# Replacements in a minibinder against a cyanobacterial DUF6884 protein

The target was a DUF6884 domain-containing protein from Cyanophyceae.

Target sequence: MHKSARYLLIISCSQRKLSDHGFLPAIARYDGGHFRVLRKAQRDGYWSNHIDVLILSAKYGLIEGCTPIANYEQRMNKKRACELKSQVKQTLKIYVKKNVYRELYVDLGQNYQLAIEELGELFKDSLVTYAQGRIGKRLKSLKDWLLAKHGG

Starting binder sequence: MKSFKERLKEFYEDRFGLLFIIVLSKASSFEEARKEVEKRGKDSGLSEEERKIFLEVFKRIYEKMKEREKQ

Computed backbone of the complex, before any changes:
Amino acid sequence: MHKSARYLLIISCSQRKLSDHGFLPAIARYDGGHFRVLRKAQRDGYWSNHIDVLILSAKYGLIEGCTPIANYEQRMNKKRACELKSQVKQTLKIYVKKNVYRELYVDLGQNYQLAIEELGELFKDSLVTYAQGRIGKRLKSLKDWLLAKHGG
Amino acid sequence: MKSFKERLKEFYEDRFGLLFIIVLSKASSFEEARKEVEKRGKDSGLSEEERKIFLEVFKRIYEKMKEREKQ
Repeated sequence: MHKSARYLLIISCSQRKLSDHGFLPAIARYDGGHFRVLRKAQRDGYWSNHIDVLILSAKYGLIEGCTPIANYEQRMNKKRACELKSQVKQTLKIYVKKNVYRELYVDLGQNYQLAIEELGELFKDSLVTYAQGRIGKRLKSLKDWLLAKHGG
Repeated sequence: MKSFKERLKEFYEDRFGLLFIIVLSKASSFEEARKEVEKRGKDSGLSEEERKIFLEVFKRIYEKMKEREKQ
């Protein structure tokens, strides 16, 4: 039975992080441009509650925004991305069972894209959109996407 | 000039506002969400005073969310 549309946002982590000790939820610890765009959407009132967020972490793999993480230093290189493919696929399989998503929006840096195999095979009933271009274009596209999902 | 408490409230709202919305959207009740937020504050190493301010910000975000739903 169809109710409201849901959307899955997949973004890469950022090297820029809060340095606070202890554990912070991933969505609060990361401080790169994509996370600032998300926080601004909430502050300005156009964040949709129908968006689920997954973050691809160089250290932890694909994790939820609420996942508590410690500060760390690890870059995503091609070898690490390949090491994470299995964990990423396993996590996505859980999510394909969890909800019927209308759209997946994938906004990953170059090396991060190597960790994600073709999503169309897993999410056959969903539109899969890959953000394109360099960082500045992708940040603008993310904002536009968030505005579109708000129904504004 | 803004006080330390005011600056901390602004920081928590900016940094954790989205987290609070996500927690609220998943919880079955306000109290369930509040308990989760309390746990997150402890896990983040916040002092008792800091956790009180953290919870104040959470409640303000909840109230803003309720106001927007009425519109």

All structures and effects on binding described here were predicted computationally, and none was measured in a laboratory.

## 1. R40E

R40E, in the binder's second helix, ranked about level with the starting design and was not kept. The arginine had hydrogen-bonded to the backbone of target C66, whereas the glutamate rested against target P25. Exchanging these contacts while reversing the charge brought no net benefit.

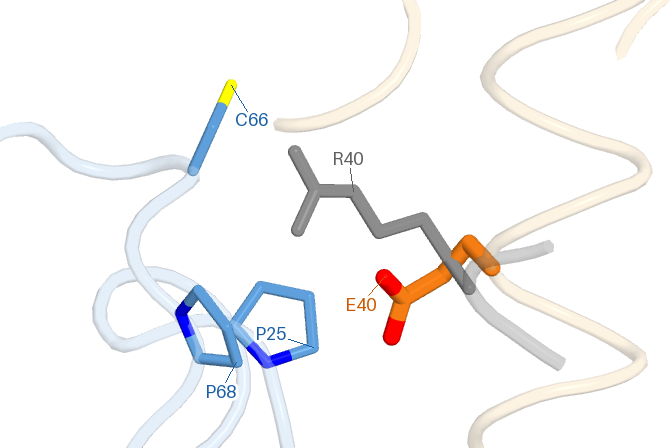
R40E near target P25, C66 and P68, with the old side chain gray, the new one orange and target residues blue. Throughout, dashed lines are the polar contacts of just the one model drawn; the discussion ignores those that don't recur across predictions.

## 2. R40Q

R40Q was predicted to strengthen binding, and this candidate became the working design. Like glutamate, glutamine gave up the hydrogen bond to target C66 and lay against target P25. Since only glutamine improved the ranking, an uncharged side chain probably suited this loop of the target better.

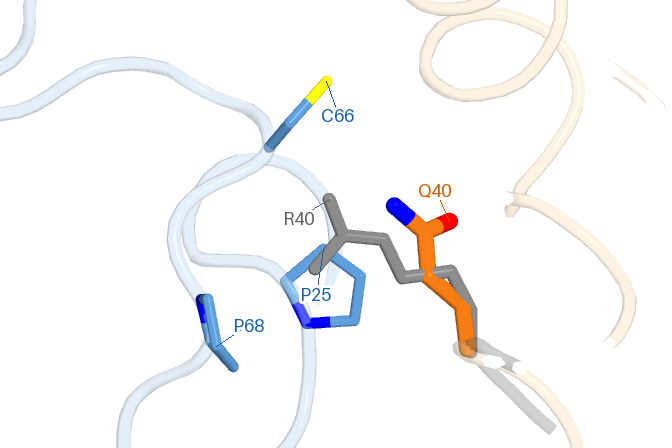
R40Q beside target P25, C66 and P68.

## 3. L19Y

L19Y, in the first helix, ranked better and was carried forward. Tyrosine retained the leucine's contacts with target P25 and C66 but lost target I27. Elsewhere, binder F16, I21 and S25 gained contacts with target P25, Q42 and N49, respectively. Aromatic rings often fit well against proline, although the benefit may also have come from these wider adjustments.

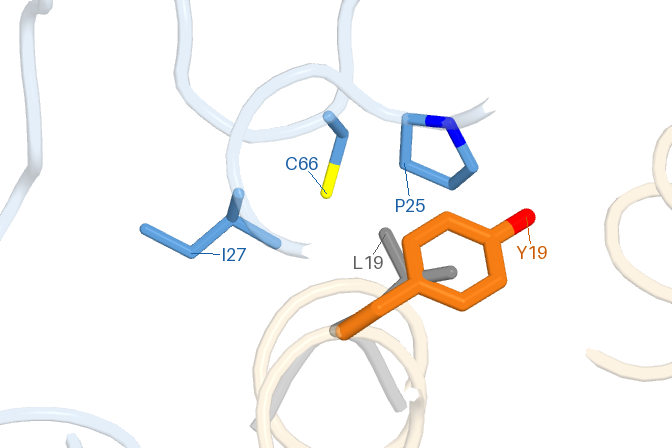
L19Y with target P25, I27 and C66.

## 4. F11W

F11W was predicted to be harmless but offered no gain and was dropped. The larger ring turned a glancing contact between the first helix and target L18 into a fuller one. Binder I21 and S25 meanwhile lost their contacts with target Q42 and N49, possibly offsetting it.

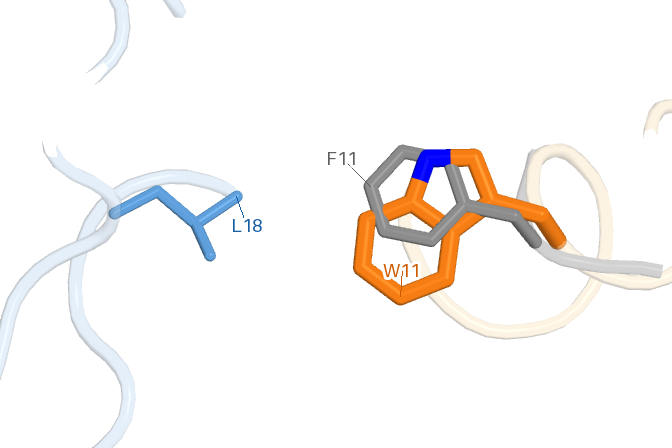
F11W next to target L18.

## 5. E36Q

E36Q left the ranking essentially unchanged, and the working design stood. The glutamate, in the second helix, had no stable partner on the target, and glutamine only grazed target C66. A new hydrogen bond from binder R68 to the backbone of target G45 brought no evident advantage.

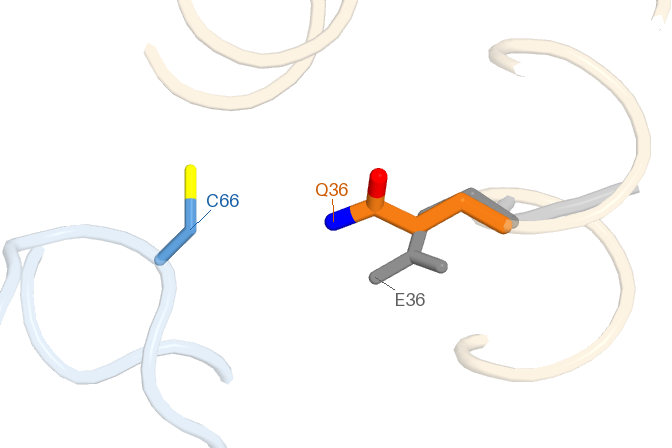
E36Q near target C66.

## 6. I61V

I61V, in the third helix, ranked alongside the working design and was not adopted. Both side chains merely brushed target Q42, suggesting that the removed methyl group mattered little. Binder F16 and R68 gained contacts with target L24 and G45, while binder D14 lost its close packing with target R43.

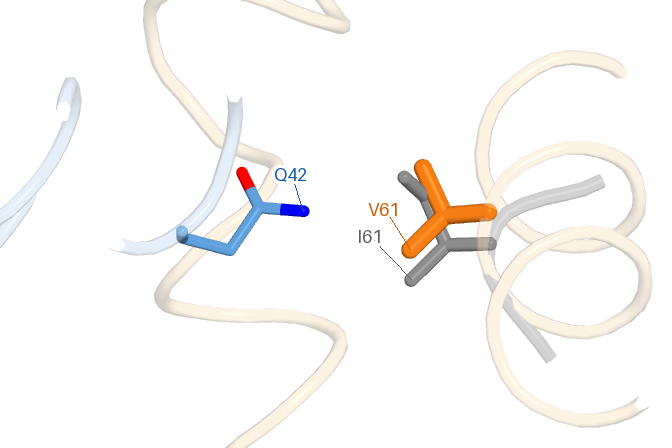
I61V beside target Q42.

## 7. Q40Y

Q40Y was predicted to neither strengthen nor weaken binding and was set aside. In the working design, glutamine now hydrogen-bonded to the backbone of target F23 as well as touching target P25. Tyrosine preserved both interactions and reached target L24. The first helix also gained contacts, but losses elsewhere, including the backbone hydrogen bond between binder D43 and target F23, may have balanced them.

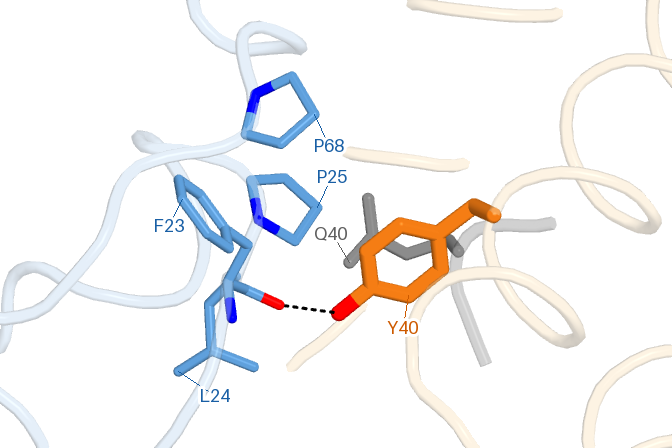
Q40Y among target F23, L24, P25 and P68.

## 8. F11K

F11K was predicted to be harmless, with no improvement to carry forward. Lysine abandoned the phenylalanine's faint contact with target L18 and found no lasting substitute. With both tryptophan and lysine tolerated, binder position 11 appeared to contribute little to the interface.

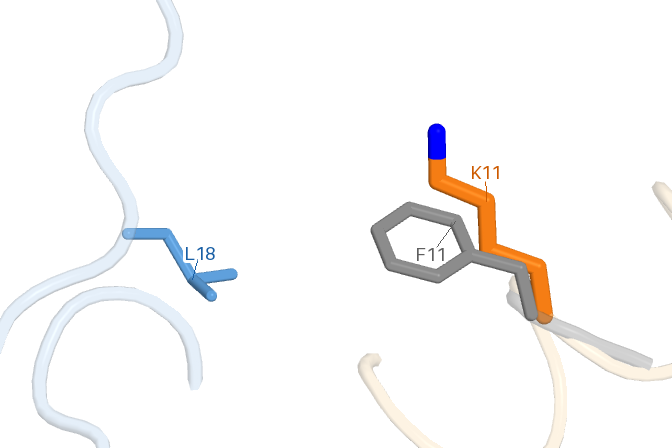
F11K near target L18.

## 9. S3T/D14E/Q40M

S3T/D14E/Q40M ranked about the same as the working design and was not retained. Binder position 3, in a loop, made no consistent target contact in either form. Glutamate at 14, in the first helix, kept the salt bridge to target R43 and added another to target R39. Methionine at 40 traded the hydrogen bond to target F23 for nonpolar contacts with target L24 and P68. The added salt bridge thus yielded no net gain in this combination.

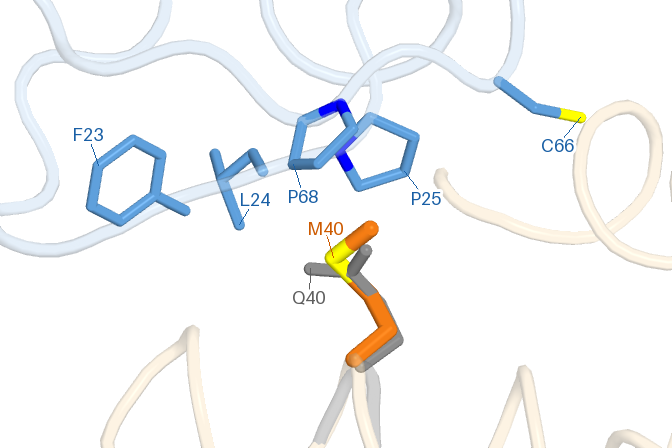
Q40M with target F23, L24, P25, C66 and P68.

## 10. R15I/I22V/V23M

R15I/I22V/V23M, all in the first helix, was predicted to weaken binding and was rejected. Binder R15 had formed a salt bridge with target D31 and lain along target L18, A28 and R39, despite the like charge of R39. Isoleucine kept only target L18. Valine at 22 still met target C66, and methionine at 23 engaged that residue more fully than its predecessor. Losing the arginine's interactions was the likeliest cause, though it was not tested alone.

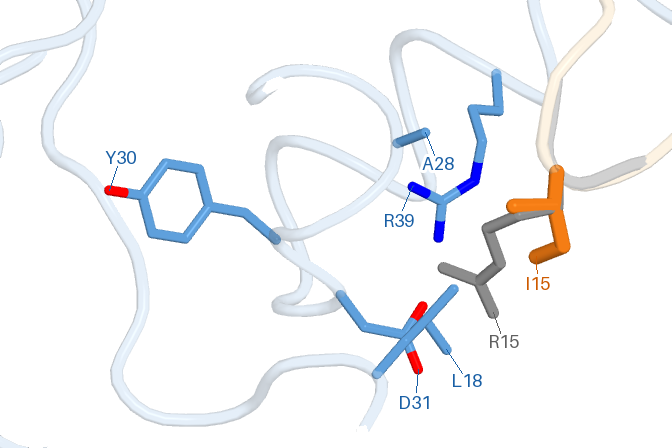
R15I among target L18, A28, Y30, D31 and R39.

## 11. L18N/I61L/M65Y

L18N/I61L/M65Y ranked far worse and was discarded. Binder L18, in the first helix, had nestled among target I27, L38, R39, Q42 and W47. Asparagine retained part of that packing and hydrogen-bonded to target W47 and the backbone of target L38. In the third helix, position 61 still only skimmed target Q42, while tyrosine at 65 made fuller contact with target N49. Stripping water from an amide in a largely nonpolar pocket plausibly cost more than its hydrogen bonds returned, although the other replacements may have contributed.

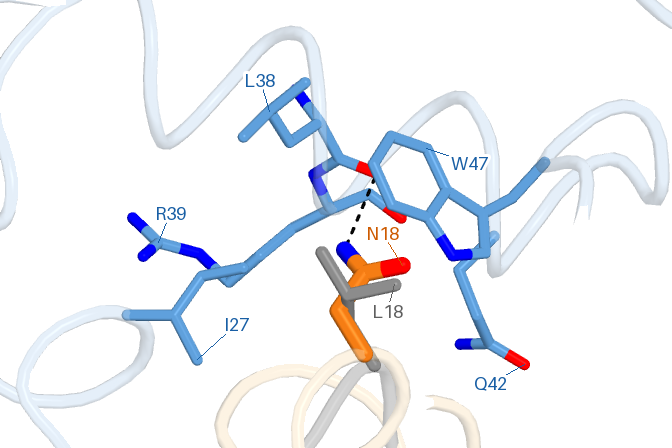
L18N with target I27, L38, R39, Q42 and W47.

## 12. D14A/I22L/D43L

D14A/I22L/D43L was predicted to be helpful, and all three replacements entered the working design. Alanine at 14 gave up the salt bridge to target R43. At 22, contact shifted from target C66 to the hydrophobic target residues I27 and V53. Leucine at 43, in the second helix, kept the backbone hydrogen bond with target F23 and added contact with target P68. Better nonpolar packing may have outweighed the lost salt bridge, but no single replacement could be credited.

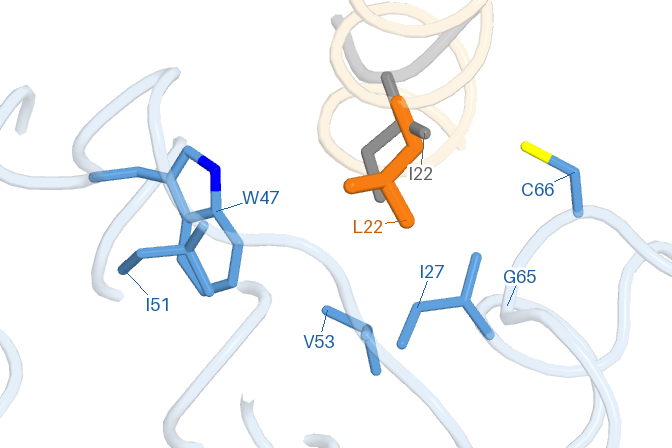
I22L among target I27, W47, I51, V53, G65 and C66.

## 13. A14E/Q40M/R68K

A14E/Q40M/R68K ranked level with the new working design and was not kept. Glutamate restored the salt bridge to target R43, and methionine again exchanged the hydrogen bond to target F23 for contacts with target L24 and P68. Lysine at 68 hydrogen-bonded to the backbone of target G45, which arginine had only grazed. Once more, a candidate with added charge pairing at position 14 showed no advantage.

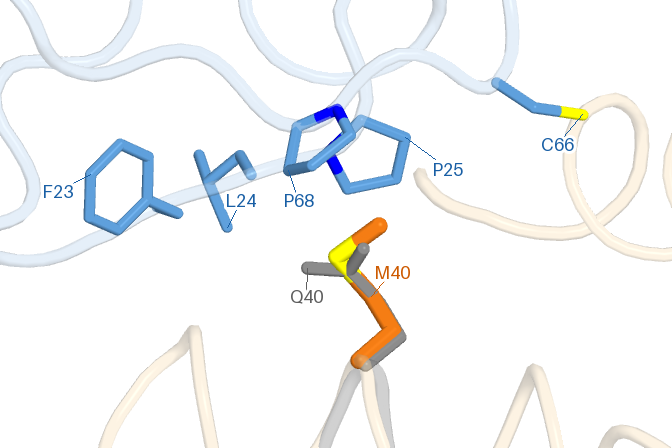
Q40M beside target F23, L24, P25, C66 and P68.

## 14. F16Y/S25R/K26R

F16Y/S25R/K26R, in the first helix, was predicted to be neutral and was left behind. Tyrosine kept the phenylalanine's contacts with target P25 and A28 but lost target L24. Arginine at 25 preserved the hydrogen bond to the backbone of target N49 and leaned on that residue, while approaching the like charge of target R6. Arginine at 26 maintained the salt bridge to target E64 and reached target C66. These gains and losses may have cancelled.

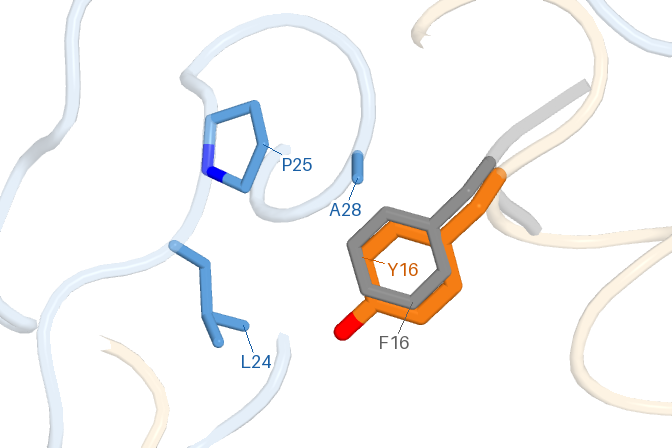
F16Y with target L24, P25 and A28.

## 15. F16E/L18E/S44V

F16E/L18E/S44V was predicted to be very harmful and was rejected. The candidate could not be placed reliably on the target, so its contacts were unknown. Binder F16 and L18 had covered largely nonpolar surface, and binder S44 had hydrogen-bonded to the backbone of target F23. Burying charged glutamates was probably costly, and valine also lacked the serine's hydroxyl, but these effects were not separated.

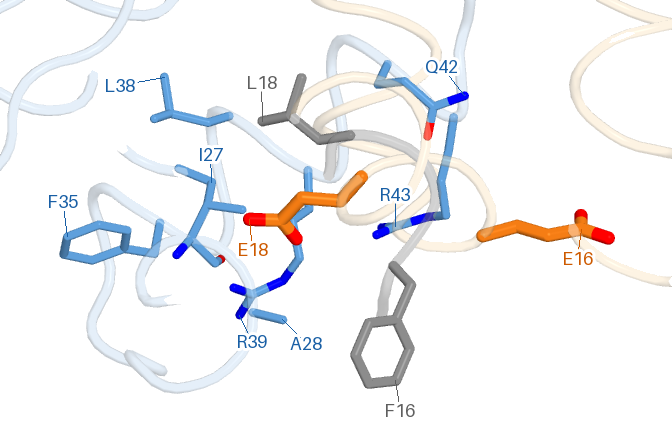
L18E and F16E laid onto the earlier design's pose, with target I27, A28, F35, L38, R39, Q42 and R43.

## 16. I21P

I21P ranked far worse, leaving the working design in place. Isoleucine had made only light contact with target Q42, W47 and N49, and no dependable bound arrangement emerged for proline. Such marginal contacts hardly explained the drop. More likely, proline, which lacks a backbone amide hydrogen, distorted the first helix and its many interface residues.

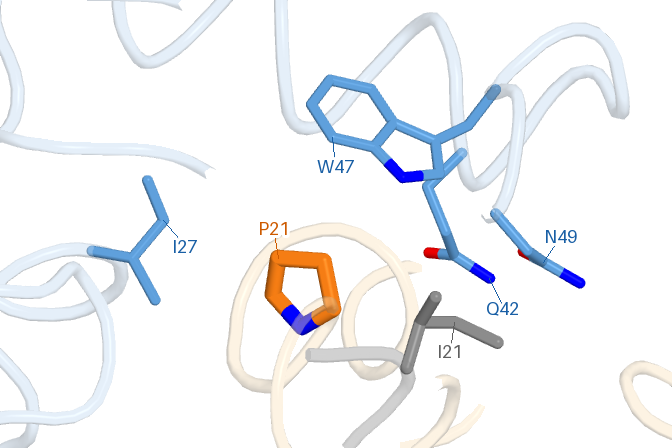
I21P laid onto the earlier design's pose, near target I27, Q42, W47 and N49.

## 17. F16Y/G17Y/I21V

F16Y/G17Y/I21V was predicted to weaken binding and was not adopted. Tyrosine at 16 again lost target L24. Tyrosine at 17 settled against target Q42, which glycine had scarcely reached, while valine at 21 lost its light contact with that residue. Because F16Y had been tolerated in candidate 14, added bulk at 17 or reduced bulk at 21 seemed more likely responsible, but the contacts did not settle the cause.

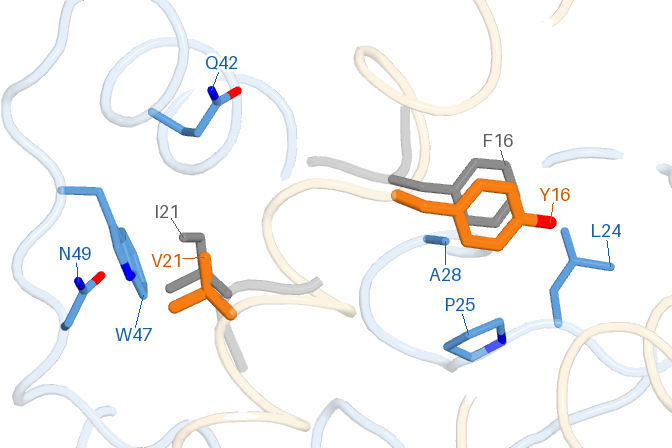
F16Y and I21V with target L24, P25, A28, Q42, W47 and N49.

## The final design and what the predictions favored

Candidate 12 was the best design overall. It carried D14A/L19Y/I22L/R40Q/D43L, ranked far better than the start and had a confidently predicted interface.

Final binder sequence: MKSFKERLKEFYEARFGLYFILVLSKASSFEEARKEVEKQGKLSGLSEEERKIFLEVFKRIYEKMKEREKQ

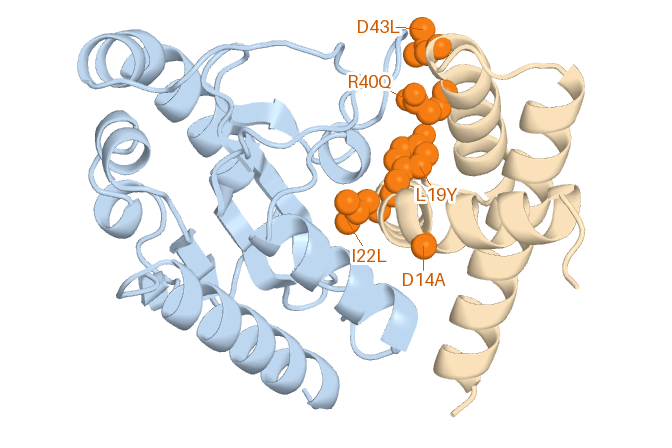
The whole final complex, with the target pale blue, the binder pale orange and side chains that differ from the start as orange spheres.

The predictions favored a hydrophobic face on the binder's first helix: leucine at 18 in the pocket around target I27, L38 and W47, aromatic rings at 16 and 19 beside target P25, and leucine at 22 reaching target I27 and V53. Positive charges flanked this face, with arginine at 15 paired to target D31 and lysine or arginine at 26 paired to target E64.

On the second helix, they favored an uncharged residue at 40 against target P25, hydrogen bonds from positions 43 and 44 to the backbone of target F23, and leucine at 43 against target P68. The leucines at 22 and 43 were supported only together with alanine at 14.

Binder positions 11, 36 and 61 tolerated the single replacements tried, and a salt bridge from 14 appeared dispensable. The predictions argued against proline within the first helix and, on the evidence of combined replacements, against polar or charged residues at 18, removing the arginine at 15, and pairing a bulky residue at 17 with a smaller one at 21.